A methionine flanked by two glycines marks one loop of the binding site on our target, a RimJ/RimL family protein N-acetyltransferase from Actinomycetes. A 64-residue minibinder rests its helix against this methionine and also contacts several of the target's strands. All structures here are models, and whether a mutation strengthens, weakens or maintains binding is computed rather than measured.

Target sequence: MTTLEVSWPRRSDPVVLRPPTPADLDQVLTWRNRPDVTRWLLRTEVDPEAYRATWLASVDDPRDHAVVADLDGVVVGTGTLSVGDGMGQSQGDVWRGVEGSLGYLVDPAYAGRGVATAIAGGLLELAFAELGLHRVTAGCFAANAASWRVMEKVGMRREQHGVQDSWHDELGWVDGYTYGILAAEWRARPER

Starting binder, our initial lead: MIVRNPSLTITERDGLVRLIVTAEIDGRPNEYRFQARDASAMAAVQQARRQKRWLARRAAESAR

The predicted pose of the binder on its target:
């Protein structure tokens, strides 16, 4: 396994992606626990102090790439790329640390401006161009069409449909989707 | 290939989910690690469960 050094900040128009500062997380926490934001999250409300600590600690974990999305000095979203192992047989190490798990979250005041797509695209470029991952996945409730449309916009393919595989506090048992993309597919995509 | 005792451990702390799948494979411990934050956690859970299911099928075949 080869560990590559990641450079920040990283542009993904219209946002800049960079590790969070304490002040950035204070901005995020003004909206992160609102019901319209938490509606589609697996972990809904978070304790602010613990949230800050875990996000700031990401710089100490080479498998944890947690960022804020900065639009003209305003923190408008967050993104995560978490490195994990691939599915593999018992021998060798080719499947260790080769897969990423992608997430993004946008301040509702900035919805509809391409922010989520920019976060996802920037983190896919990090995953494939800098980290050399083999593949990246993302998941969402099937009813969260805004989220899986972003996944499709950045070139991910739906790989799994889980029938009533997810509990939603308002809707009960609902479907979930998993999307994936390979490094070769990212490299072959049309520019923009 | 002889697989024994596949297991999945999940921990979560304020949106950070870590999953570890373990088994004994040909007499040696082996592990597969997955993690995710916030919105991405569903994919990591499903991937860890898929790895565990694969190992469980191998363990059942090993017991024959």
């Amino acid at each position: 396994m080869t560990t590559l050094e990641v450079s920040w900040p990283r542009r993904s128009d219209p946002v800049v992606l960079r590790p969070p500062t304490p002040a950035d997380l204070d901005q995020v926490l003004t909206w992160r626990n609102r019901p319209d934001v938490t509606r589609w999250l697996l972990r809904t409300e978070v304790d602010p102090e613990a949230y800050r600590a875990t996000w700031l600690a990401s710089v100490d974990d080479p498998r944890d790439h947690a960022v804020v999305a900065d639009l003209d000095g305003v923190v408008v979203g967050t993104g995560t790329l978490s490195v994990g192992d691939g599915m593999g047989q018992s021998q060798g190490d080719v499947w260790r640390g080769v897969e990423g798990s992608l997430g993004y979250l946008v301040d509702p005041a900035y919805a509809g401006r391409g922010v989520a797509t920019a976060i996802a695209g920037g983190l896919l470029e990090l995953a494939f161009a800098e980290l050399g991952l083999h593949r990246v996945t993302a998941g969402c409730f099937a009813a969260n069409a805004a989220s899986w449309r972003v996944m499709e916009k950045v070139g991910m393919r739906r790989e799994q449909h889980g029938v009533q595989d997810s509990w939603h506090d308002e809707l009960g048992w609902v479907d979930g989707y998993t999307y994936g993309i390979l490094a070769a597919e990212w490299r072959a995509r049309p520019e923009r | 290939m002889i697989v024994r005792n596949p297991s999945l451990t999940i921990t979560e702390r304020d949106g950070l989910v870590r999953l570890i799948v373990t088994a004994e494979i040909d007499g040696r411990p082996n592990e597969y690690r997955f993690q995710a934050r916030d919105a991405s956690a569903m994919a990591a859970v499903q991937q860890a469960r898929r790895q565990k299911r694969w190992l469980a099928r191998r363990a059942a075949e090993s017991a024959r």

## R33K in the third strand

Binder R33 hydrogen-bonds through its backbone to target D85, and its positive charge lies near target R63. Lysine is predicted to leave the stability of the complex about unchanged. The close approach of like charges disappears and the backbone bonds persist, suggesting that the main chain does the work here. The current lead keeps R33.

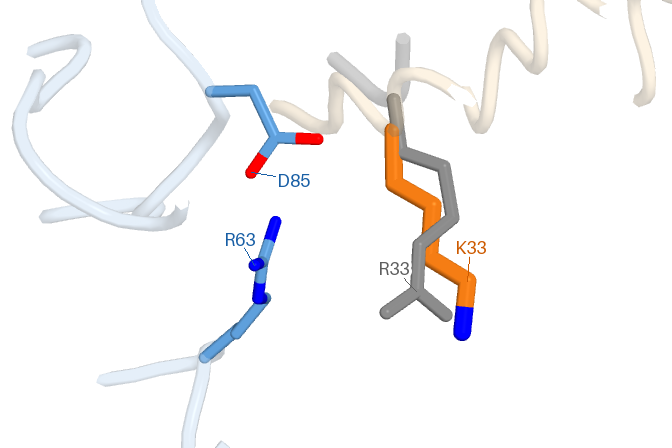
R33K beside target R63 and D85, with the old side chain in gray, the new one in orange and target residues in blue. Only one of the repeated predictions is pictured each time, with dashes for its possible hydrogen bonds; the text follows the consensus of the predictions, so the two can differ.

## S40I in the helix

Binder S40 lies against target S101 and L102, with a backbone hydrogen bond to the former. The mutation is predicted to destabilize the complex and is dropped. The mutant cannot be placed reliably, so crowding by the branched isoleucine is only a plausible guess.

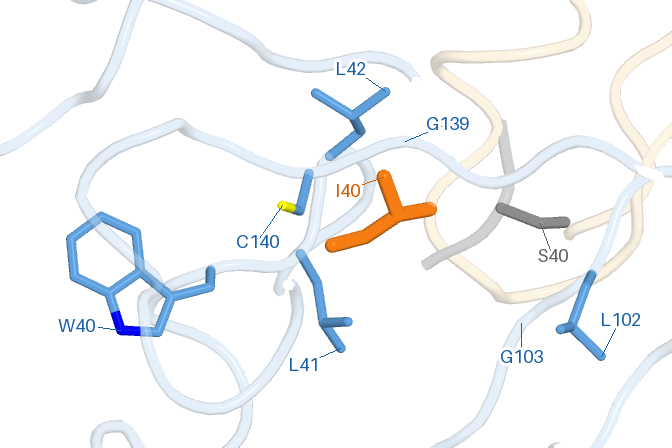
S40I superimposed on the earlier design's pose, with target W40, L41, L42, L102, G103, G139 and C140.

## A36L in the third strand

Binder A36 just grazes target S82 and S101. With leucine, the prediction is a destabilized complex, so alanine stays. No dependable binding arrangement emerges; perhaps the strand runs too close to the target to admit a larger side chain.

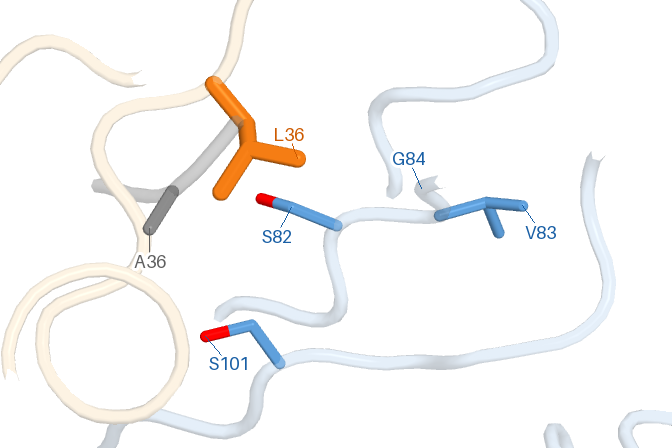
A36L overlaid on the earlier design's pose, near target S82, V83, G84 and S101.

## Q51R in the helix

Binder Q51 leans on the loop methionine, target M87, and hydrogen-bonds to the backbone of target G88. Predicted stability holds steady with arginine, which is not adopted. R51 still meets M87 and bonds to the backbone of target G86 instead, apparently an even trade.

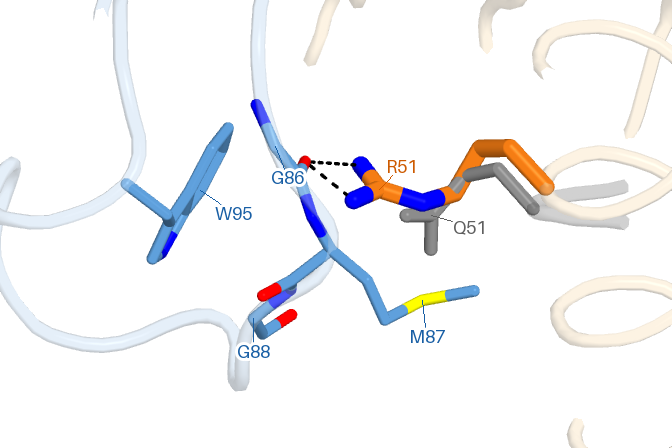
Q51R with target G86, M87, G88 and W95.

## Q46A in the helix

Binder Q46 makes only glancing contact with target Q160 and D165. Trimming it to alanine is predicted neither to stabilize nor to destabilize the complex. A46 still brushes Q160, and the glutamine, which stays, seems to contribute little in this design.

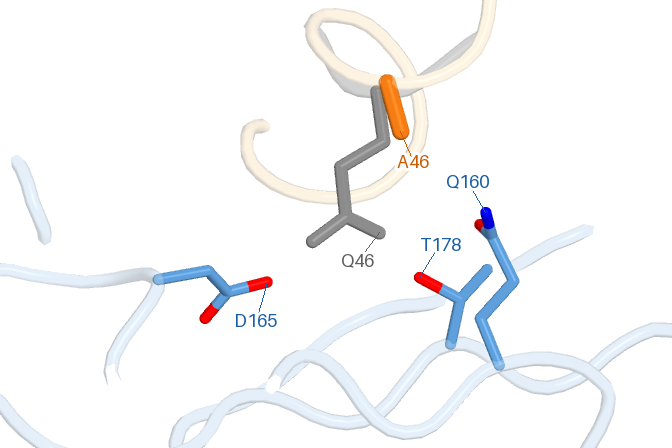
Q46A near target Q160, D165 and T178.

## E31Q in the third strand

Binder E31 engages target R96 through a backbone hydrogen bond. Removing its charge makes no appreciable difference to the computed stability. Q31 forms the same bond, which presumably does not depend on the side chain's charge, and the current lead stands.

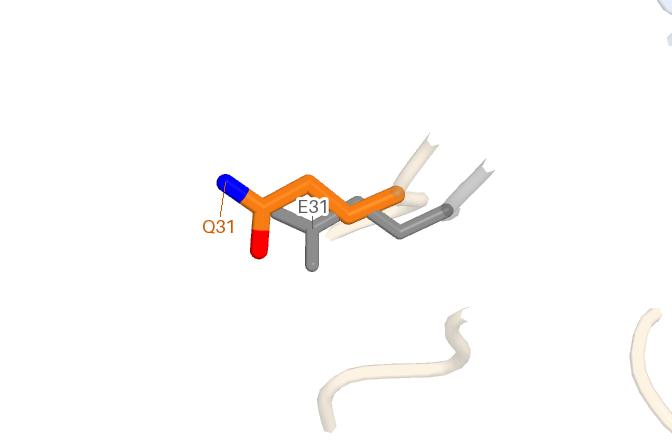
E31Q, with no target residue close enough to be drawn.

## W54Y in the helix

Binder W54 rests on target M87 and Q89. The tyrosine mutant is predicted to form about as stable a complex as the current lead and is set aside. Its smaller ring keeps only the M87 contact, which may be all that this position needs.

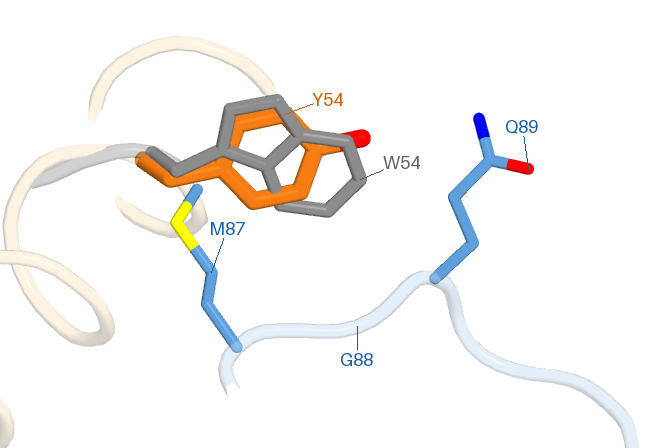
W54Y beside target M87, G88 and Q89.

## I25V in the second strand

Binder I25 touches target S90. Shortening it to valine has a neutral predicted effect. V25 has no persistent partner on the target, so that touch is probably worth little. The current lead retains isoleucine.

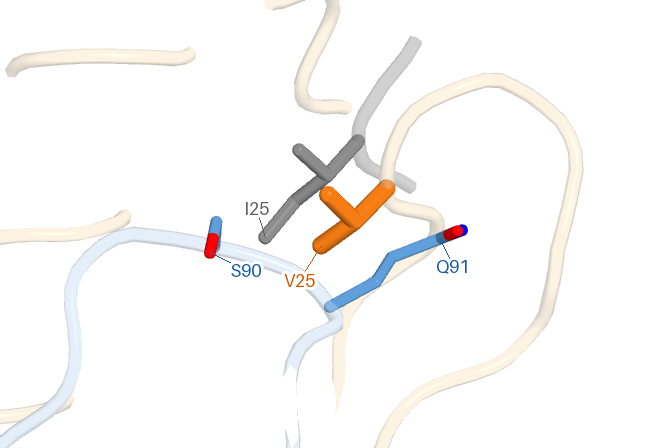
I25V near target S90 and Q91.

## V17Y in the second strand

Binder V17 makes no lasting contact with the target. Tyrosine is predicted to stabilize the complex greatly, and this mutant becomes the current lead. Y17 lies along target R43 and hydrogen-bonds to its backbone, so the longer side chain seems to span a gap that valine cannot. Other shifts may contribute: binder D38 now meets target Y51 and L105, and binder A39 meets target G103, although binder Q51 loses its bond to target G88.

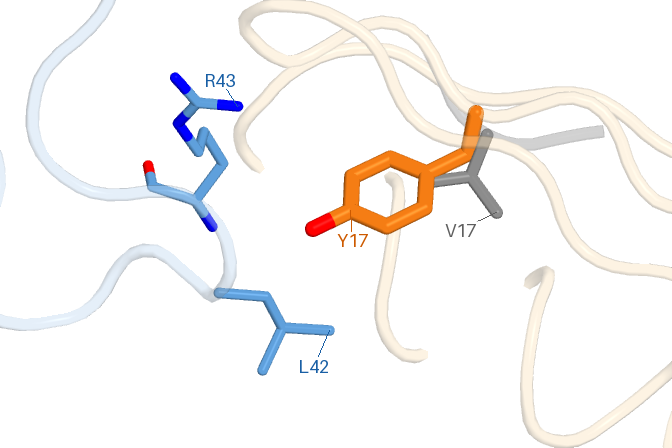
V17Y with target L42 and R43.

## A41S in the helix

In the current lead, binder A41 sits against target L42. Modelled stability is much the same with serine, which is not carried forward. S41 only skims the leucine, while binder Q35 gains a hydrogen bond to target D61; the two changes may be minor or may offset each other.

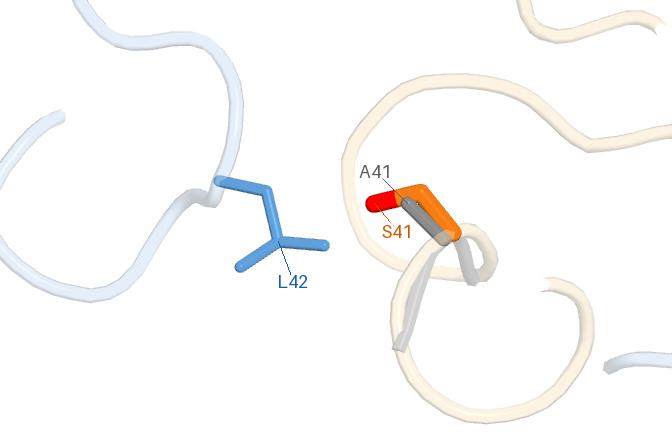
A41S beside target L42.

## R37L in the third strand

Binder R37 forms a salt bridge with target D64, hydrogen-bonds to target T54 and packs against target W55, A66 and T80. Replacing it with leucine is predicted to destabilize the complex, so arginine remains. L37 still contacts W55 and T80 and makes a backbone hydrogen bond to T80, but the links to D64 and T54 are gone. This part of the site appears to favor a charged tip as well as a hydrocarbon stem.

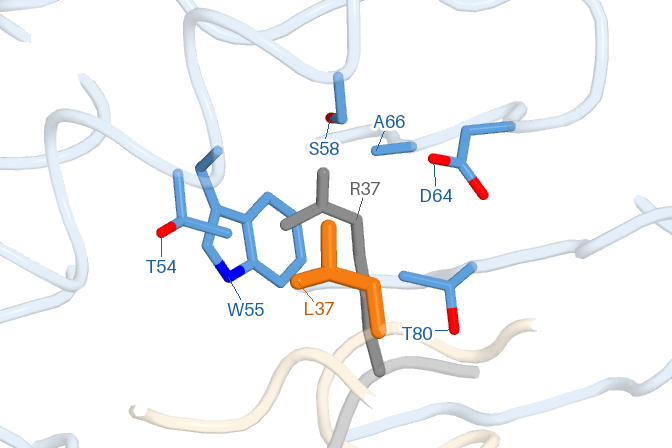
R37L among target T54, W55, S58, D64, A66 and T80.

## M42Y in the helix

Binder M42 nestles against target L42, G139, C140 and F141. The complex is predicted to be stabilized by tyrosine, which joins Y17 in the current lead. Y42 keeps those partners, extends to target S166 and G176, and hydrogen-bonds to S166. The ring probably fills the space more fully while bringing a hydroxyl to a polar partner. Elsewhere, binder R28 and Q35 gain bonds to target Q91 and D61, respectively.

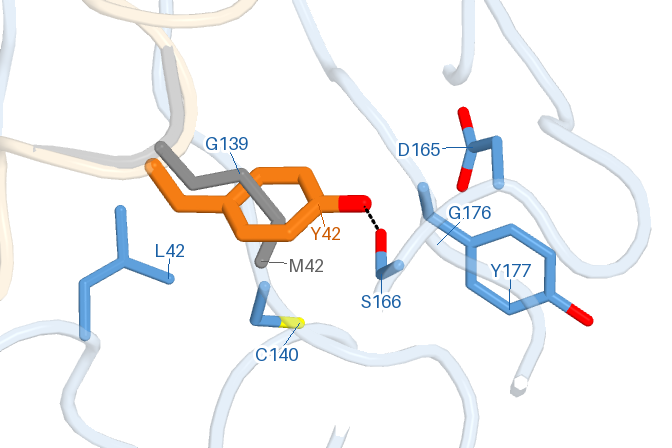
M42Y with target L42, G139, C140, D165, S166, G176 and Y177.

## A36G in the third strand

Binder A36 now has only a faint contact with target S82. Removing its methyl group is predicted to stabilize the complex, and G36 enters the current lead. Glycine itself still hardly meets S82, but binder S40 gains a hydrogen bond to that serine and binder Y17 reaches target L42, while a few contacts, including binder R28 with target Q91, lapse. Taken with the leucine mutant, this suggests that less bulk here lets the binder seat better.

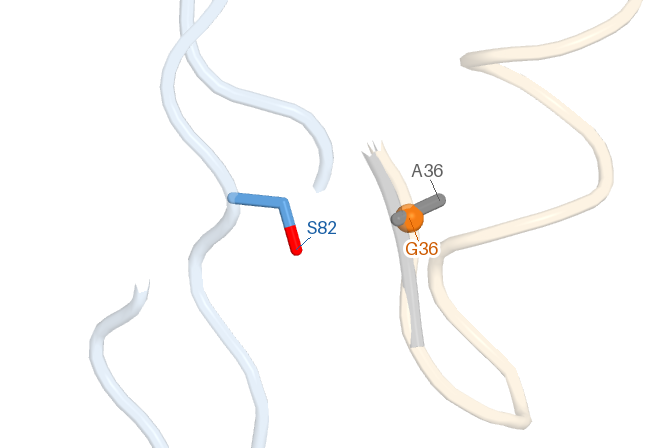
A36G next to target S82.

## S40Y in the helix

Binder S40 now hydrogen-bonds to target T80 and S82 while lying against target S101 and L102. Tyrosine is predicted to destabilize the complex severely and is rejected. Y40 finds no consistent contact, and binder D14 and Y17 lose their polar links to target R43. As with isoleucine, the likely trouble is excess bulk in a snug, polar spot.

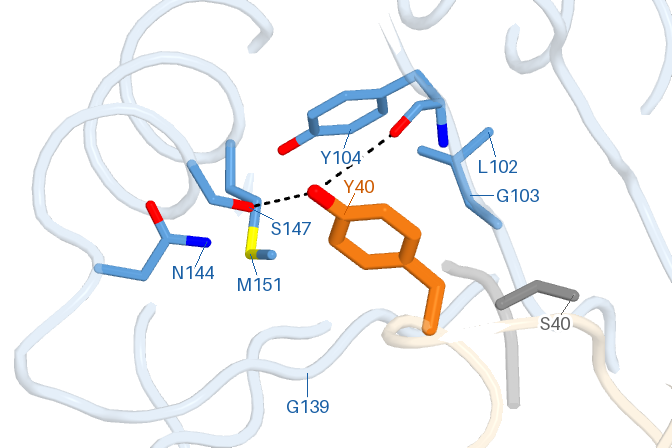
S40Y with target L102, G103, Y104, G139, N144, S147 and M151.

## N30E in the third strand

Binder N30 scarcely reaches target S90. The glutamate mutant comes out level with the current lead in predicted stability and is not kept. E30 packs against target W95 and forms a salt bridge with target R96, so the contacts do not explain the lack of gain.

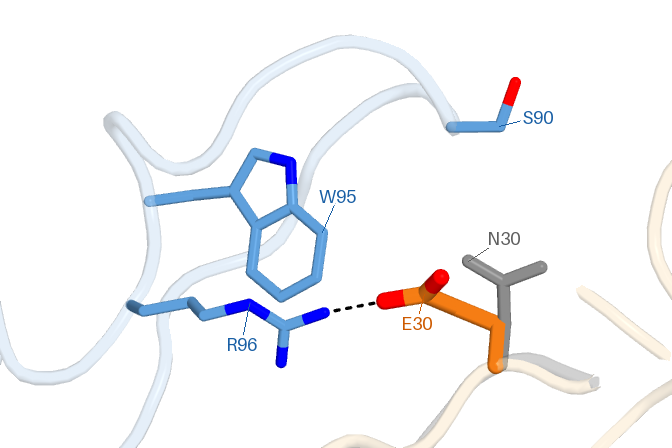
N30E near target S90, W95 and R96.

## Y32F in the third strand

Binder Y32 lies against target W95 and hydrogen-bonds to the backbone of target G88. Without the hydroxyl, the complex is expected to be about equally stable. F32 loses the bond but keeps W95, suggesting that the hydroxyl is dispensable. Tyrosine stays.

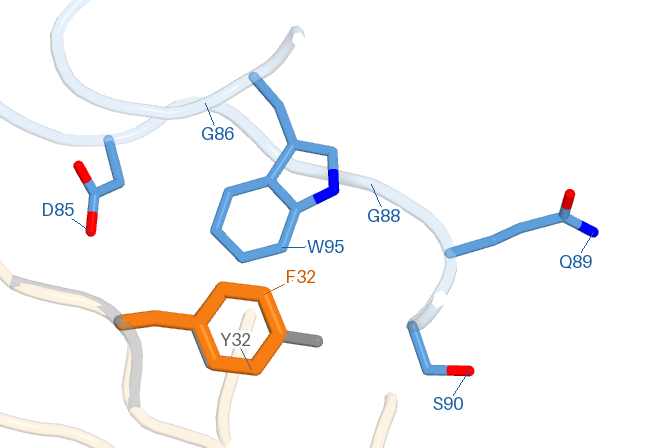
Y32F with target D85, G86, G88, Q89, S90 and W95.

## A43Y in the helix

Binder A43 fits against target T137 and A138. Here tyrosine is predicted to destabilize the complex, and alanine is retained. Y43 keeps both contacts, adds target T178 and hydrogen-bonds to target E99. However, binder Y17 loses its bond to target R43 and binder Q46 its bond to target D165, so accommodating the ring probably shifts the binder at a net cost.

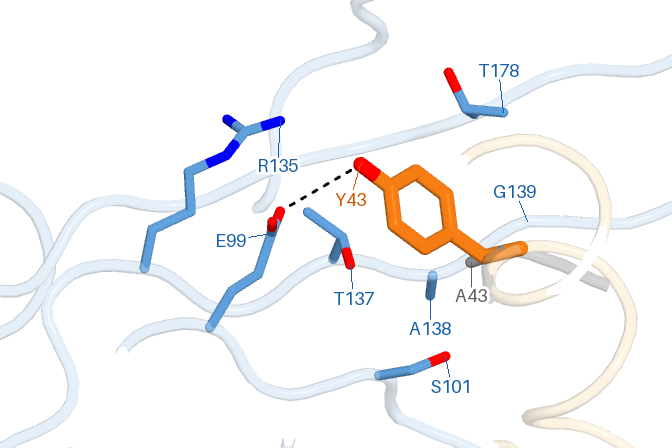
A43Y among target E99, S101, R135, T137, A138, G139 and T178.

## The resulting design

The best design overall carries V17Y, M42Y and A36G, and is predicted to form a far more stable complex than the starting binder.

Its sequence: MIVRNPSLTITERDGLYRLIVTAEIDGRPNEYRFQGRDASAYAAVQQARRQKRWLARRAAESAR

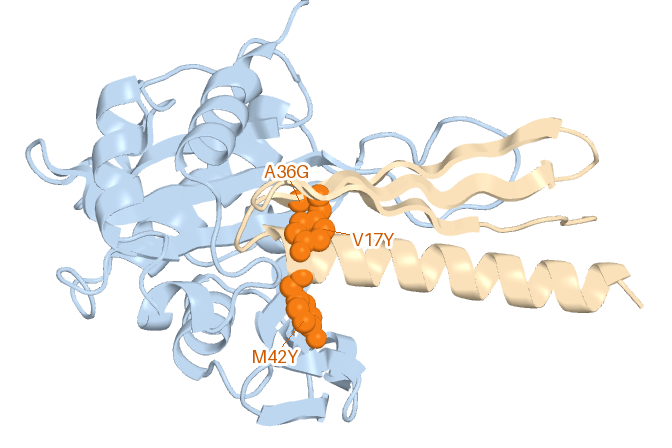
The whole final complex, with the target in pale blue, the binder in pale orange and the changes V17Y, A36G and M42Y as orange spheres.

## What this target wants

The predictions favor side chains that combine packing with a polar tip at three binder positions: tyrosine at 17 against target L42 and R43, tyrosine at 42 reaching from target G139 and C140 to S166, and arginine at 37 lying on target W55 and pairing with D64. The binder's third strand adds backbone hydrogen bonds to target D85 and R96, which survive conservative mutations at binder 33 and 31. The single alternatives tried at binder 25, 30, 32, 41, 46, 51 and 54 make little predicted difference.

Where the binder meets the target's strands, the predictions favor small residues: glycine at binder 36, a hydrogen-bonding serine at 40 and alanine at 43. They argue against replacing binder R37 with a purely hydrophobic residue, and against bulk at those three small positions, even when a larger side chain makes new contacts of its own.